# Side-chain chemistry of an antibody Fv directed at ThiS

A surface that mixes charged and nonpolar groups poses a chemical problem: a binder must cover the nonpolar ones while leaving the charges either hydrated or suitably partnered. The site considered here, on the sulfur carrier protein ThiS from Verrucomicrobiae, sets phenylalanine, proline and valine close to arginine and glutamate. All structures and binding outcomes described are computed predictions, not measurements.

ThiS sequence: MQVTVNGTPTQFSGTSSTVAALLDFLGLAGKPVVVELNQRALFPRELASTPLAEGDVLELVQITAGG

Starting Fv: VH: EVQLVESGGGLVQPGGSLRLSCAASGFTFSDNDMNWVRQAPGKGLEWVGEIMAKANVYTTHYAESVKGRFTISRDDSKNSLYLQMNSLKTEDTAVYYCARLAKEEPRGKIYAEFLDPWGQGTTVTVSS VL: DIVMTQTPLSLSVTPGQPASISCKSSQSLQYLPGIYLLNWVLQKPGQSPQRLIYEGSRRASGVPDRFSGSGSGTDFTLKISRVEAEDVGVYYCMQIWMNPTFGQGTKLEIK

In silico complex, binder last:
């Protein structure tokens, strides 16, 4: 399937069609990233269970530790 | 009025089984993740598990203390949440609450999430 | 699991005086700047738990403004500026980053 990641078309073919699988495909598994899927932010607990669809738009933003 | 009502609690022997129900009203049940939380006598709150909404394919998660013994399910057509408890132990003795993971109106794109409402609880006693 | 540690576990306060409850998480709960996946829950005697504070600092509807939440990253504080008799109960911090976990609870009493 094709999704758009930070404005870049991305062809994704993984073992599952979840946001967590896409992050793993992109080398971002386990990294502190906020995911926005179709202009809606996803909490970390939702990533493994949120399905992706053809043409979905994702914005990925790195989380920095605050003090 | 948003409401959750638990039922099915009772006395059961160790090794036994019990099924709890939670009846929901006043909101779109299928849009909400649902949770079970328990409280042993004189103790604090302990999260038991969740079942996510339809959008997250009804994915379940469990506390390690109940994994493999408890199963959470839901029936969106009946606005009902269930907890099947098998292989019960005395440490499972508690008041069991169901709770909705509610989403508050966002600041910008970010929804706040919190458990509201909670039901009144149903008491499970596991004793010889 | 993310471990939540509350201090104190018990607090006895003269009416009208302030109270402060600390909660520490085993990892950062910062989702975005100023947005923490940390809630406070109150359980009054004989009642079911009820919402109090979410996102670390945001009061739930109907919660008096004498309650405030603050903190960052791993360290969070719930403050009551003037304790009233109706504030008696057990206060829990709770994270919703992943599988929810609660602090041990802080019992607030009037002395």
């Amino acid at each position: 399937m094709q999704v758009t990641v930070n404005g870049t078309p991305t062809q994704f073919s993984g073992t599952s069609s979840t946001v967590a699988a896409l992050l793993d495909f992109l080398g971002l598994a386990g990294k502190p990233v906020v995911v926005e899927l179709n202009q809606r932010a996803l909490f970390p607990r939702e990533l493994a269970s949120t399905p992706l669809a053809e043409g979905d738009v994702l914005e990925l933003v790195q989380i920095t530790a605050g003090g | 009025e948003v409401q959750l009502v638990e039922s099915g609690g009772g006395l059961v022997q160790p090794g036994g089984s019990l099924r709890l129900s939670c009846a929901a009203s006043g909101f779109t049940f299928s849009d909400n993740d649902m949770n079970w939380v328990r409280q042993a006598p004189g103790k604090g709150l302990e999260w038991v598990g969740e079942i996510m909404a339809k959008a997250n394919v009804y994915t379940t998660h469990y506390a390690e203390s109940v994994k493999g013994r408890f199963t959470i399910s839901r029936d969106d057509s009946k606005n009902s949440l269930y907890l099947q408890m098998n292989s019960l132990k005395t440490e499972d003795t508690a008041v069991y609450y169901c709770a909705r993971l509610a989403k508050e109106e966002p600041r910008g794109k970010i929804y706040a999430e919190f458990l509201d409402p909670w039901g009144q609880g149903t008491t499970v006693t596991v004793s010889s | 699991d993310i471990v939540m540690t509350q201090t104190p576990l018990s607090l006895s306060v003269t009416p009208g005086q302030p109270a402060s409850i600390s909660c520490k998480s085993s990892q950062s709960l910062q989702y975005l700047p100023g947005i923490y996946l940390l809630n406070w829950v109150l359980q009054k005697p004989g009642q079911s738990p009820q919402r109090l504070i979410y996102e670390g600092s945001r009061r739930a509807s109907g919660v008096p403004d004498r309650f405030s939440g603050s903190g960052s990253g791993t360290d969070f504080t719930l403050k009551i500026s003037r304790v009233e008799a109706e504030d008696v109960g057990v206060y829990y911090c709770m994270q919703i980053w992943m599988n929810p976990t609660f602090g041990q609870g802080t019992k607030l009493e009037i002395k």

Numbering is sequential along each chain. Binder residues are labelled VH or VL, and unlabelled residues belong to ThiS.

In the starting model, VH Asp33, VH Glu50 and VH Glu113 form salt bridges with Arg45, while CDR-L1 covers Val34, Phe43 and Pro44, and CDR-H2 meets the loop from Ser49 to Pro51. Each candidate is compared with the parent sequence, meaning the best design so far.

## 1. VH M52L/VL M98E

VH Met52 packs against Glu46, and VL Met98 against Arg45. The predicted verdict on M52L/M98E is that binding worsens. No reliable pose emerges. Either methionine may supply flexible packing that its replacement cannot, but their effects are not separated.

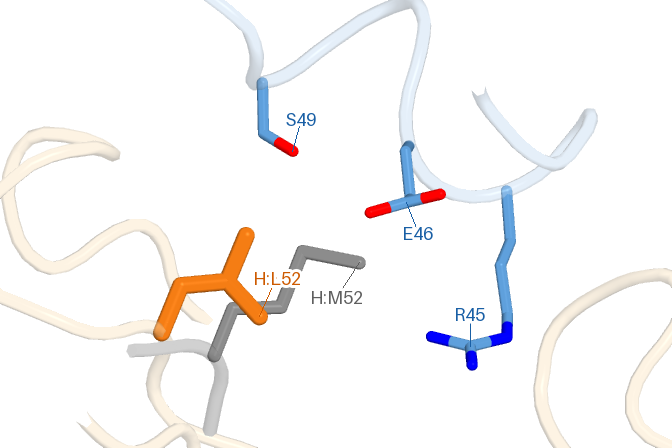
VH M52L near Arg45, Glu46 and Ser49, with the old side chain gray, the new one orange and ThiS residues blue. These views use one predicted model apiece and draw its polar contacts as dashes; the text counts only contacts that most of the models share.

## 2. VH E113W/VL Y31F

VH Glu113 pairs with Arg45, touches Phe43 and lies near the like-charged Glu46. VL Tyr31 contacts Val34, Phe43 and Pro44 and hydrogen-bonds to the Leu42 backbone. Introduced into the binder, E113W/Y31F gives a lower predicted affinity. The new contacts are uncertain; the bulky indole, the missing tyrosine hydroxyl or both could be responsible.

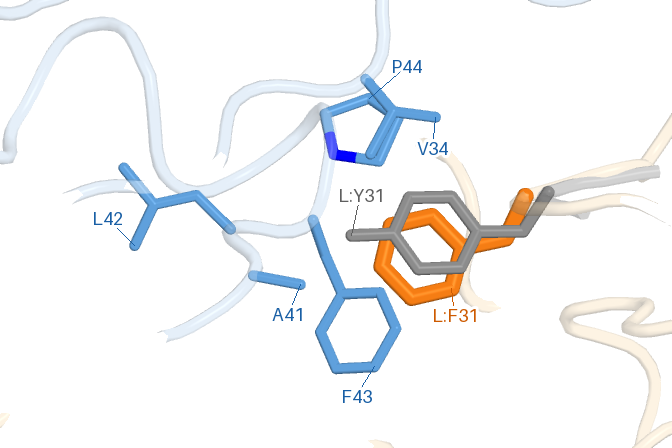
VL Y31F, laid onto the earlier design's pose, with Val34, Ala41, Leu42, Phe43 and Pro44.

## 3. VH T59Q/VL Q30L

VH Thr59 rests on Ser49, whereas VL Gln30 in CDR-L1 has no persistent partner on ThiS. In terms of predicted binding, T59Q/Q30L leaves the binder about on par with the parent sequence, which is retained. The new glutamine still meets Ser49 and the leucine reaches Ala65, a contact that apparently adds little.

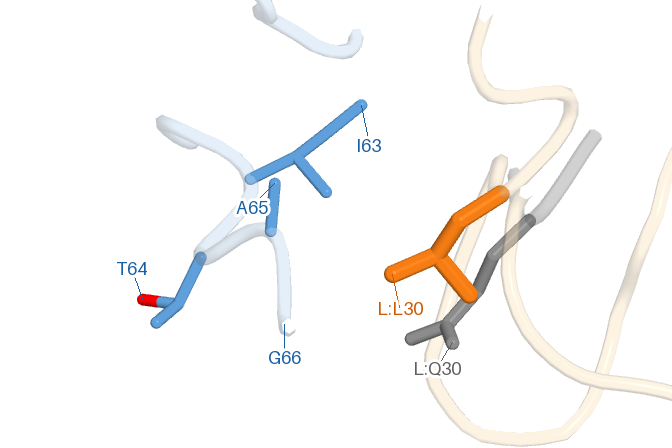
VL Q30L with Ile63, Thr64, Ala65 and Gly66.

## 4. VL W97Y

VL Trp97 in CDR-L3 lies against Pro44 and shares a backbone hydrogen bond with Arg45. W97Y is expected to render the binder roughly as potent as the parent sequence, and is not adopted. Tyrosine keeps the Pro44 contact without the hydrogen bond, suggesting that another aromatic face can serve against the proline ring.

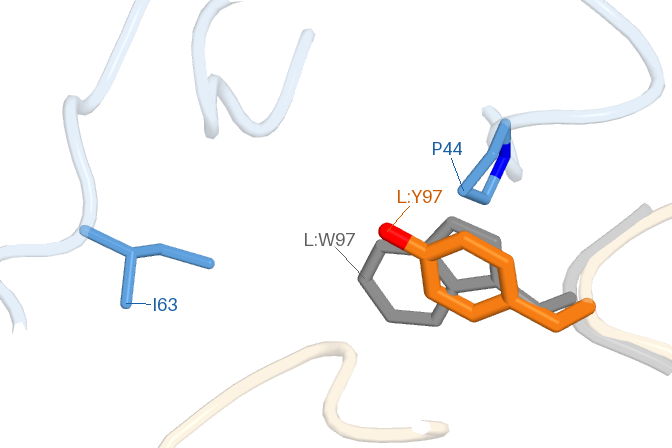
VL W97Y with Pro44 and Ile63.

## 5. VH K109G/VL P100L

VH Lys109 in CDR-H3 packs against Glu36 and forms a salt bridge with it; VL Pro100 in CDR-L3 makes no lasting target contact. Predicted affinity following K109G/P100L increases, and this candidate becomes the parent sequence.

The glycine only grazes Ala41 and the leucine only brushes Arg45, but VH Ile110 now packs against Ala41. An exposed salt bridge often contributes little because water competes for both charges, and the loops may now settle more favorably. Neither substitution can be credited alone.

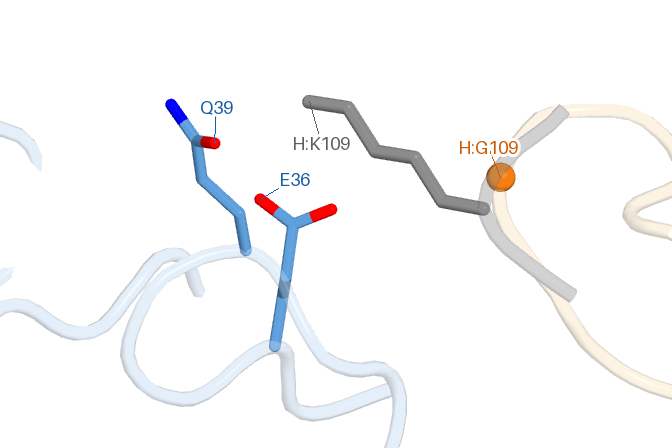
VH K109G with Glu36 and Gln39.

## 6. VH V57G/E113Y

VH Val57 in CDR-H2 covers Pro51, and VH Glu113 sits among Phe43, Arg45 and Glu46. The computed verdict on V57G/E113Y is that binding worsens greatly. The complex cannot be placed with confidence. Glycine removes a nonpolar side chain, while tyrosine may crowd the space beside Phe43.

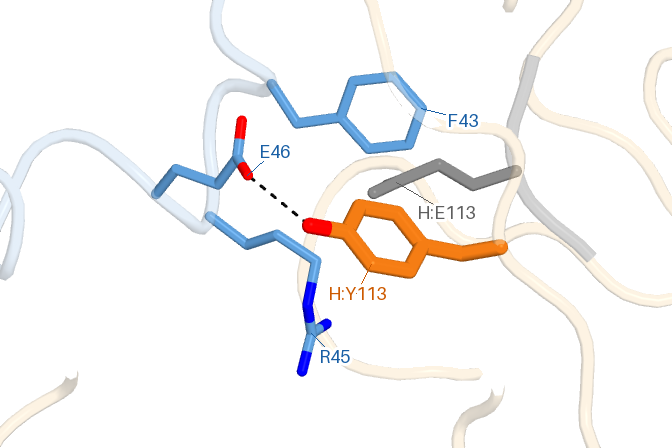
VH E113Y with Phe43, Arg45 and Glu46.

## 7. VH N56I/VL Y31N

VH Asn56 in CDR-H2 hydrogen-bonds to Ser49 and Thr50, and VL Tyr31 spans Val34, Phe43 and Pro44. Introduced together, N56I/Y31N severely compromises modelled affinity. No dependable geometry results. Both changes plausibly mismatch their surroundings, since an isoleucine side chain cannot hydrogen-bond and asparagine offers little nonpolar surface.

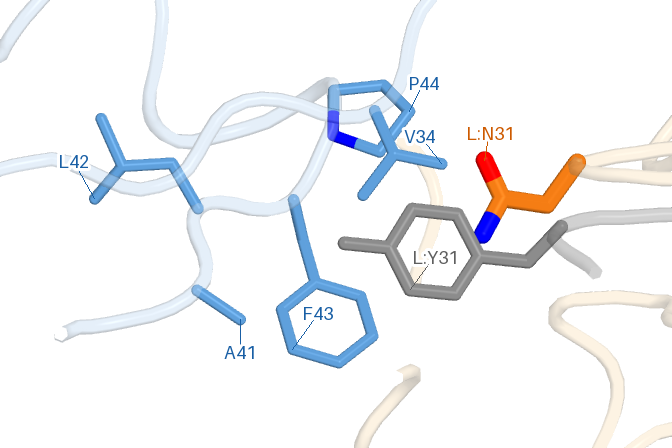
VL Y31N with Val34, Ala41, Leu42, Phe43 and Pro44.

## 8. VL Y31W

VL Tyr31 combines ring packing with a hydrogen bond to the Leu42 backbone. In terms of predicted binding, Y31W makes the binder comparable to the parent sequence, so tyrosine stays. Tryptophan contacts Ala41, Leu42, Phe43 and Pro44, giving up Val34 and the hydrogen bond. Its broader ring may offset those losses.

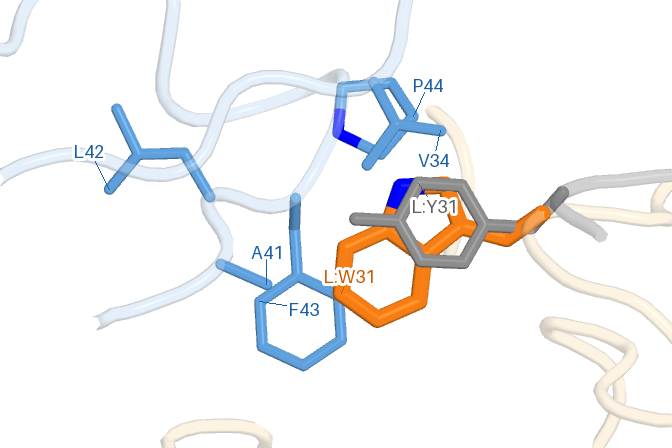
VL Y31W with Val34, Ala41, Leu42, Phe43 and Pro44.

## 9. VH A55S/VL W97L

VH Ala55 in CDR-H2 lightly touches Ser49 and Pro51, while VL Trp97 engages Pro44 and the Arg45 backbone. A55S/W97L is predicted to render the binder less potent than the parent sequence. The pose is unresolved. Losing the aromatic face against Pro44 is a reasonable explanation, although the serine may contribute.

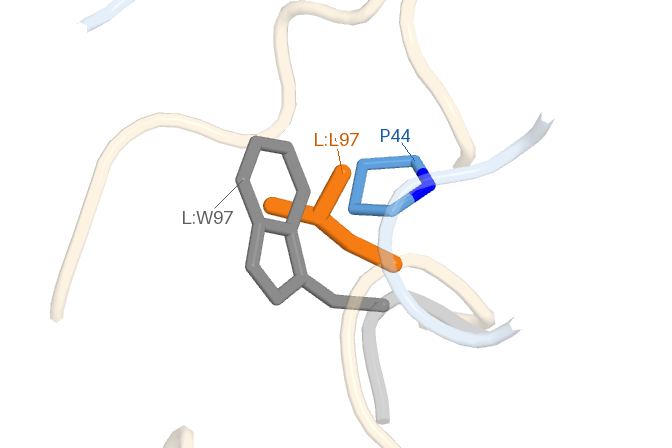
VL W97L with Pro44.

## 10. VH E113W

Here VH Glu113, the CDR-H3 residue that contacts Phe43 and Arg45, changes alone. Computed affinity following E113W decreases sharply relative to the parent sequence. Although no trustworthy pose is obtained, this substitution is sufficient for the loss. The salt bridge is necessarily gone, but the difficulty may be fitting a large, rigid ring here.

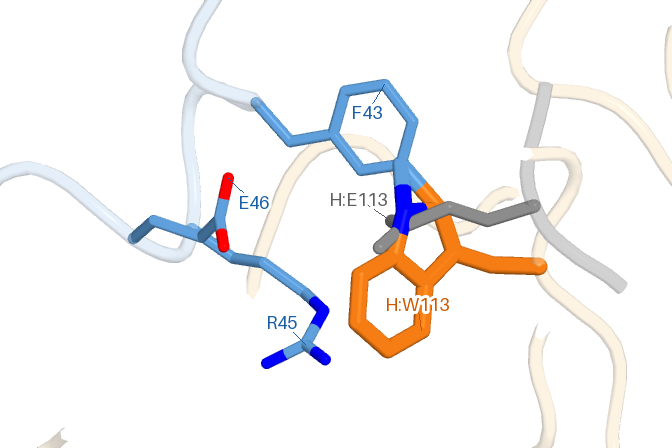
VH E113W with Phe43, Arg45 and Glu46.

## 11. VH L101Q/VL P33G

VH Leu101 in CDR-H3 makes marginal contact with Arg45, and VL Pro33 in CDR-L1 has no regular target contact. The predicted verdict on L101Q/P33G is weaker binding, with no settled pose. The old contacts do not explain this; either residue may help maintain its loop's shape.

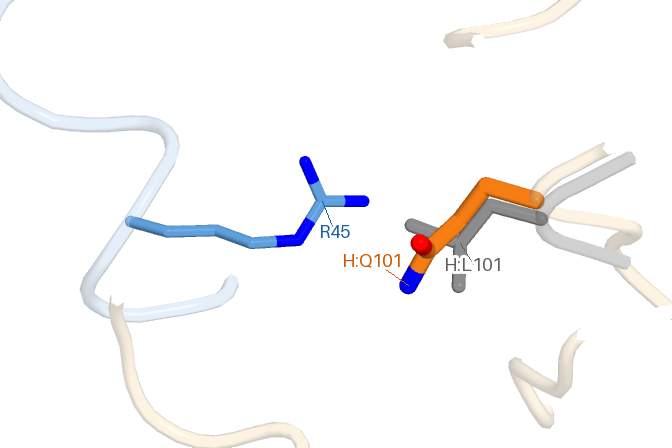
VH L101Q with Arg45.

## 12. VH N56P/VL L32N

VH Asn56 bonds to Ser49 and Thr50, and VL Leu32 in CDR-L1 leans on Val34. Introduced into the binder, N56P/L32N gives a far lower expected affinity. The arrangement of the complex is uncertain. Proline removes hydrogen-bonding groups and may distort CDR-H2, while asparagine probably suits the nonpolar Val34 poorly.

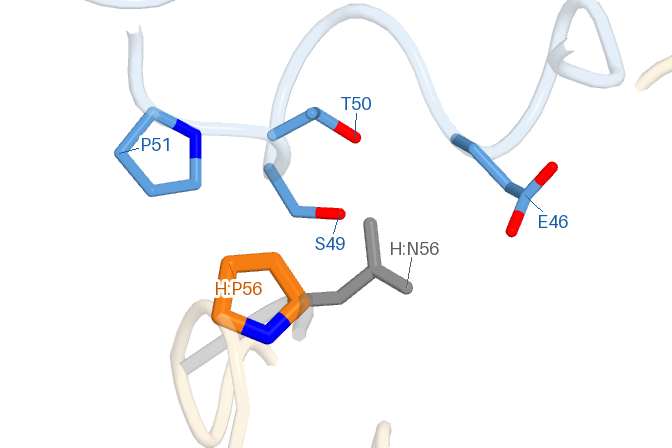
VH N56P with Glu46, Ser49, Thr50 and Pro51.

## 13. VL Y31V/L37I

VL Tyr31 and VL Leu37 jointly cover Phe43 and Pro44 from CDR-L1. In terms of modelled binding, Y31V/L37I makes the binder far inferior to the parent sequence. New contacts cannot be assigned. Valine lacks tyrosine's reach and hydroxyl, and isoleucine branches nearer the backbone than leucine, so either may disrupt this shared packing.

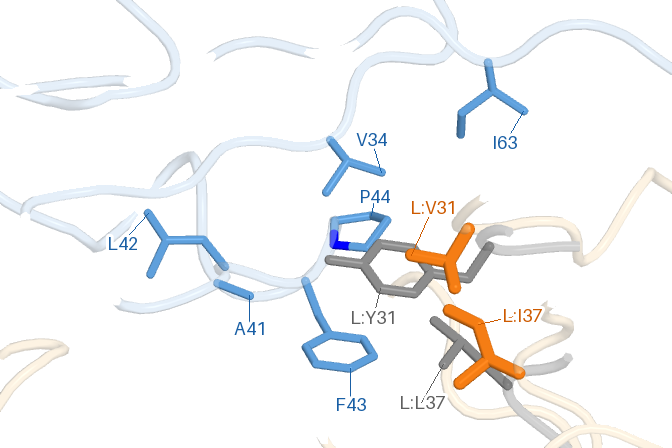
VL Y31V/L37I with Val34, Ala41, Leu42, Phe43, Pro44 and Ile63.

## 14. VH G109P/VL L32W

VH Gly109 scarcely reaches Ala41, and VL Leu32 contacts Val34. G109P/L32W is predicted to render the binder more potent, and both substitutions enter the parent sequence.

The tryptophan extends across Val34, Val61 and Ile63, a nonpolar patch on the ThiS strands, whereas the proline has no consistent contact. Wider hydrophobic coverage is the likelier explanation, but stiffening of CDR-H3 could also help, and the effects are not isolated.

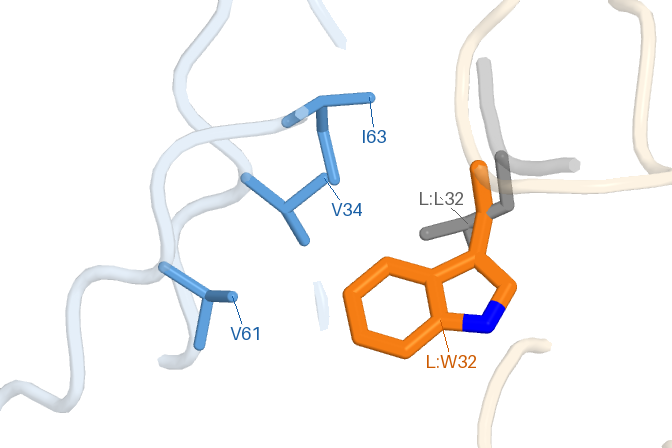
VL L32W with Val34, Val61 and Ile63.

## 15. VH E113L

VH Glu113 still touches Phe43 and pairs with Arg45, close to the negative charge of Glu46. Predicted affinity following E113L increases, making this candidate the parent sequence.

Leucine keeps the Phe43 contact without the salt bridge. Elsewhere, VH Asn56 gains a hydrogen bond to the Glu46 backbone, the VH Gly108 backbone bonds to Arg40, and VH Pro109 packs against Arg40. Because Arg45 has other acidic partners, this carboxylate may be dispensable, and removing it probably relieves repulsion from Glu46. Tryptophan and tyrosine also remove the charge, so leucine's advantage is presumably its smaller, more adaptable shape.

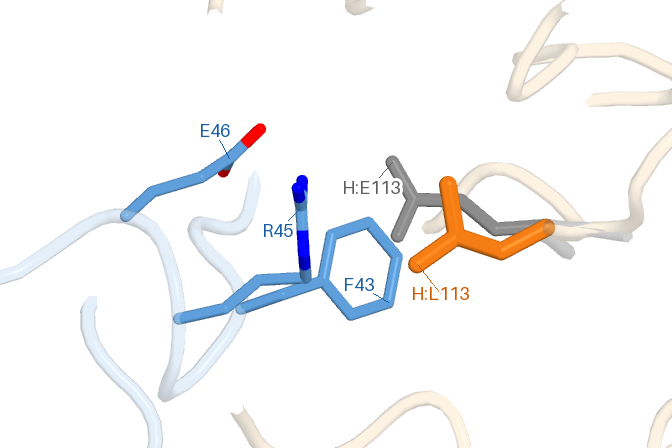
VH E113L with Phe43, Arg45 and Glu46.

## 16. VH T59V/VL W97L

VH Thr59 contacts Ser49, and VL Trp97 meets Pro44 and the Arg45 backbone. The computed verdict on T59V/W97L is much weaker binding, so the parent sequence stands.

Both replacements keep their packing partners, but the backbone bond to Arg45 disappears. VL Tyr31 also loses its packing against Val34 and Leu42 and its hydrogen bond to the latter. An aromatic residue at VL 97 may therefore support CDR-L1, although leucine is never tested alone there.

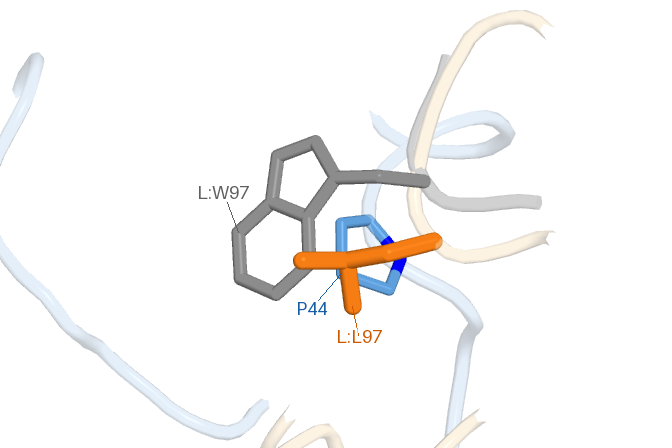
VL W97L with Pro44.

## What the ThiS site favors

Candidate 15 is the best design overall, with predicted binding far better than that of the starting Fv. It carries VH K109P/E113L and VL L32W/P100L.

Final Fv: VH: EVQLVESGGGLVQPGGSLRLSCAASGFTFSDNDMNWVRQAPGKGLEWVGEIMAKANVYTTHYAESVKGRFTISRDDSKNSLYLQMNSLKTEDTAVYYCARLAKEEPRGPIYALFLDPWGQGTTVTVSS VL: DIVMTQTPLSLSVTPGQPASISCKSSQSLQYWPGIYLLNWVLQKPGQSPQRLIYEGSRRASGVPDRFSGSGSGTDFTLKISRVEAEDVGVYYCMQIWMNLTFGQGTKLEIK

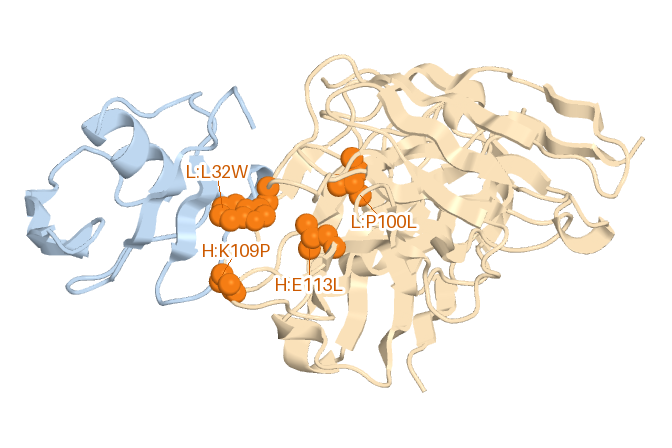
The final complex, with ThiS pale blue, the binder pale orange and side chains that differ from the start as orange spheres.

The predictions favor broad nonpolar coverage from VL: tyrosine or tryptophan at VL 31 and leucine at VL 37 over Phe43 and Pro44, an aromatic ring at VL 97 against Pro44, and tryptophan at VL 32 across Val34, Val61 and Ile63.

They also favor selectively placed charge. In the final model, VH Asp33 and VH Glu50 pair with Arg45 and VH Lys103 pairs with Glu46, though none of these is varied. VH 113 is best served, among the residues tried, by leucine against Phe43. VH Asn56 supplies hydrogen bonds to Ser49 and Thr50, VH Val57 covers Pro51, and VH Pro109 lies against Glu36 and Arg40 with no apparent need for a positive charge.

The clearest thing to avoid is a bulky aromatic residue at VH 113. Paired substitutions also argue, less directly, against small side chains at VL 31, asparagine at VL 32, leucine at VL 97 and the loss of hydrogen bonding at VH 56.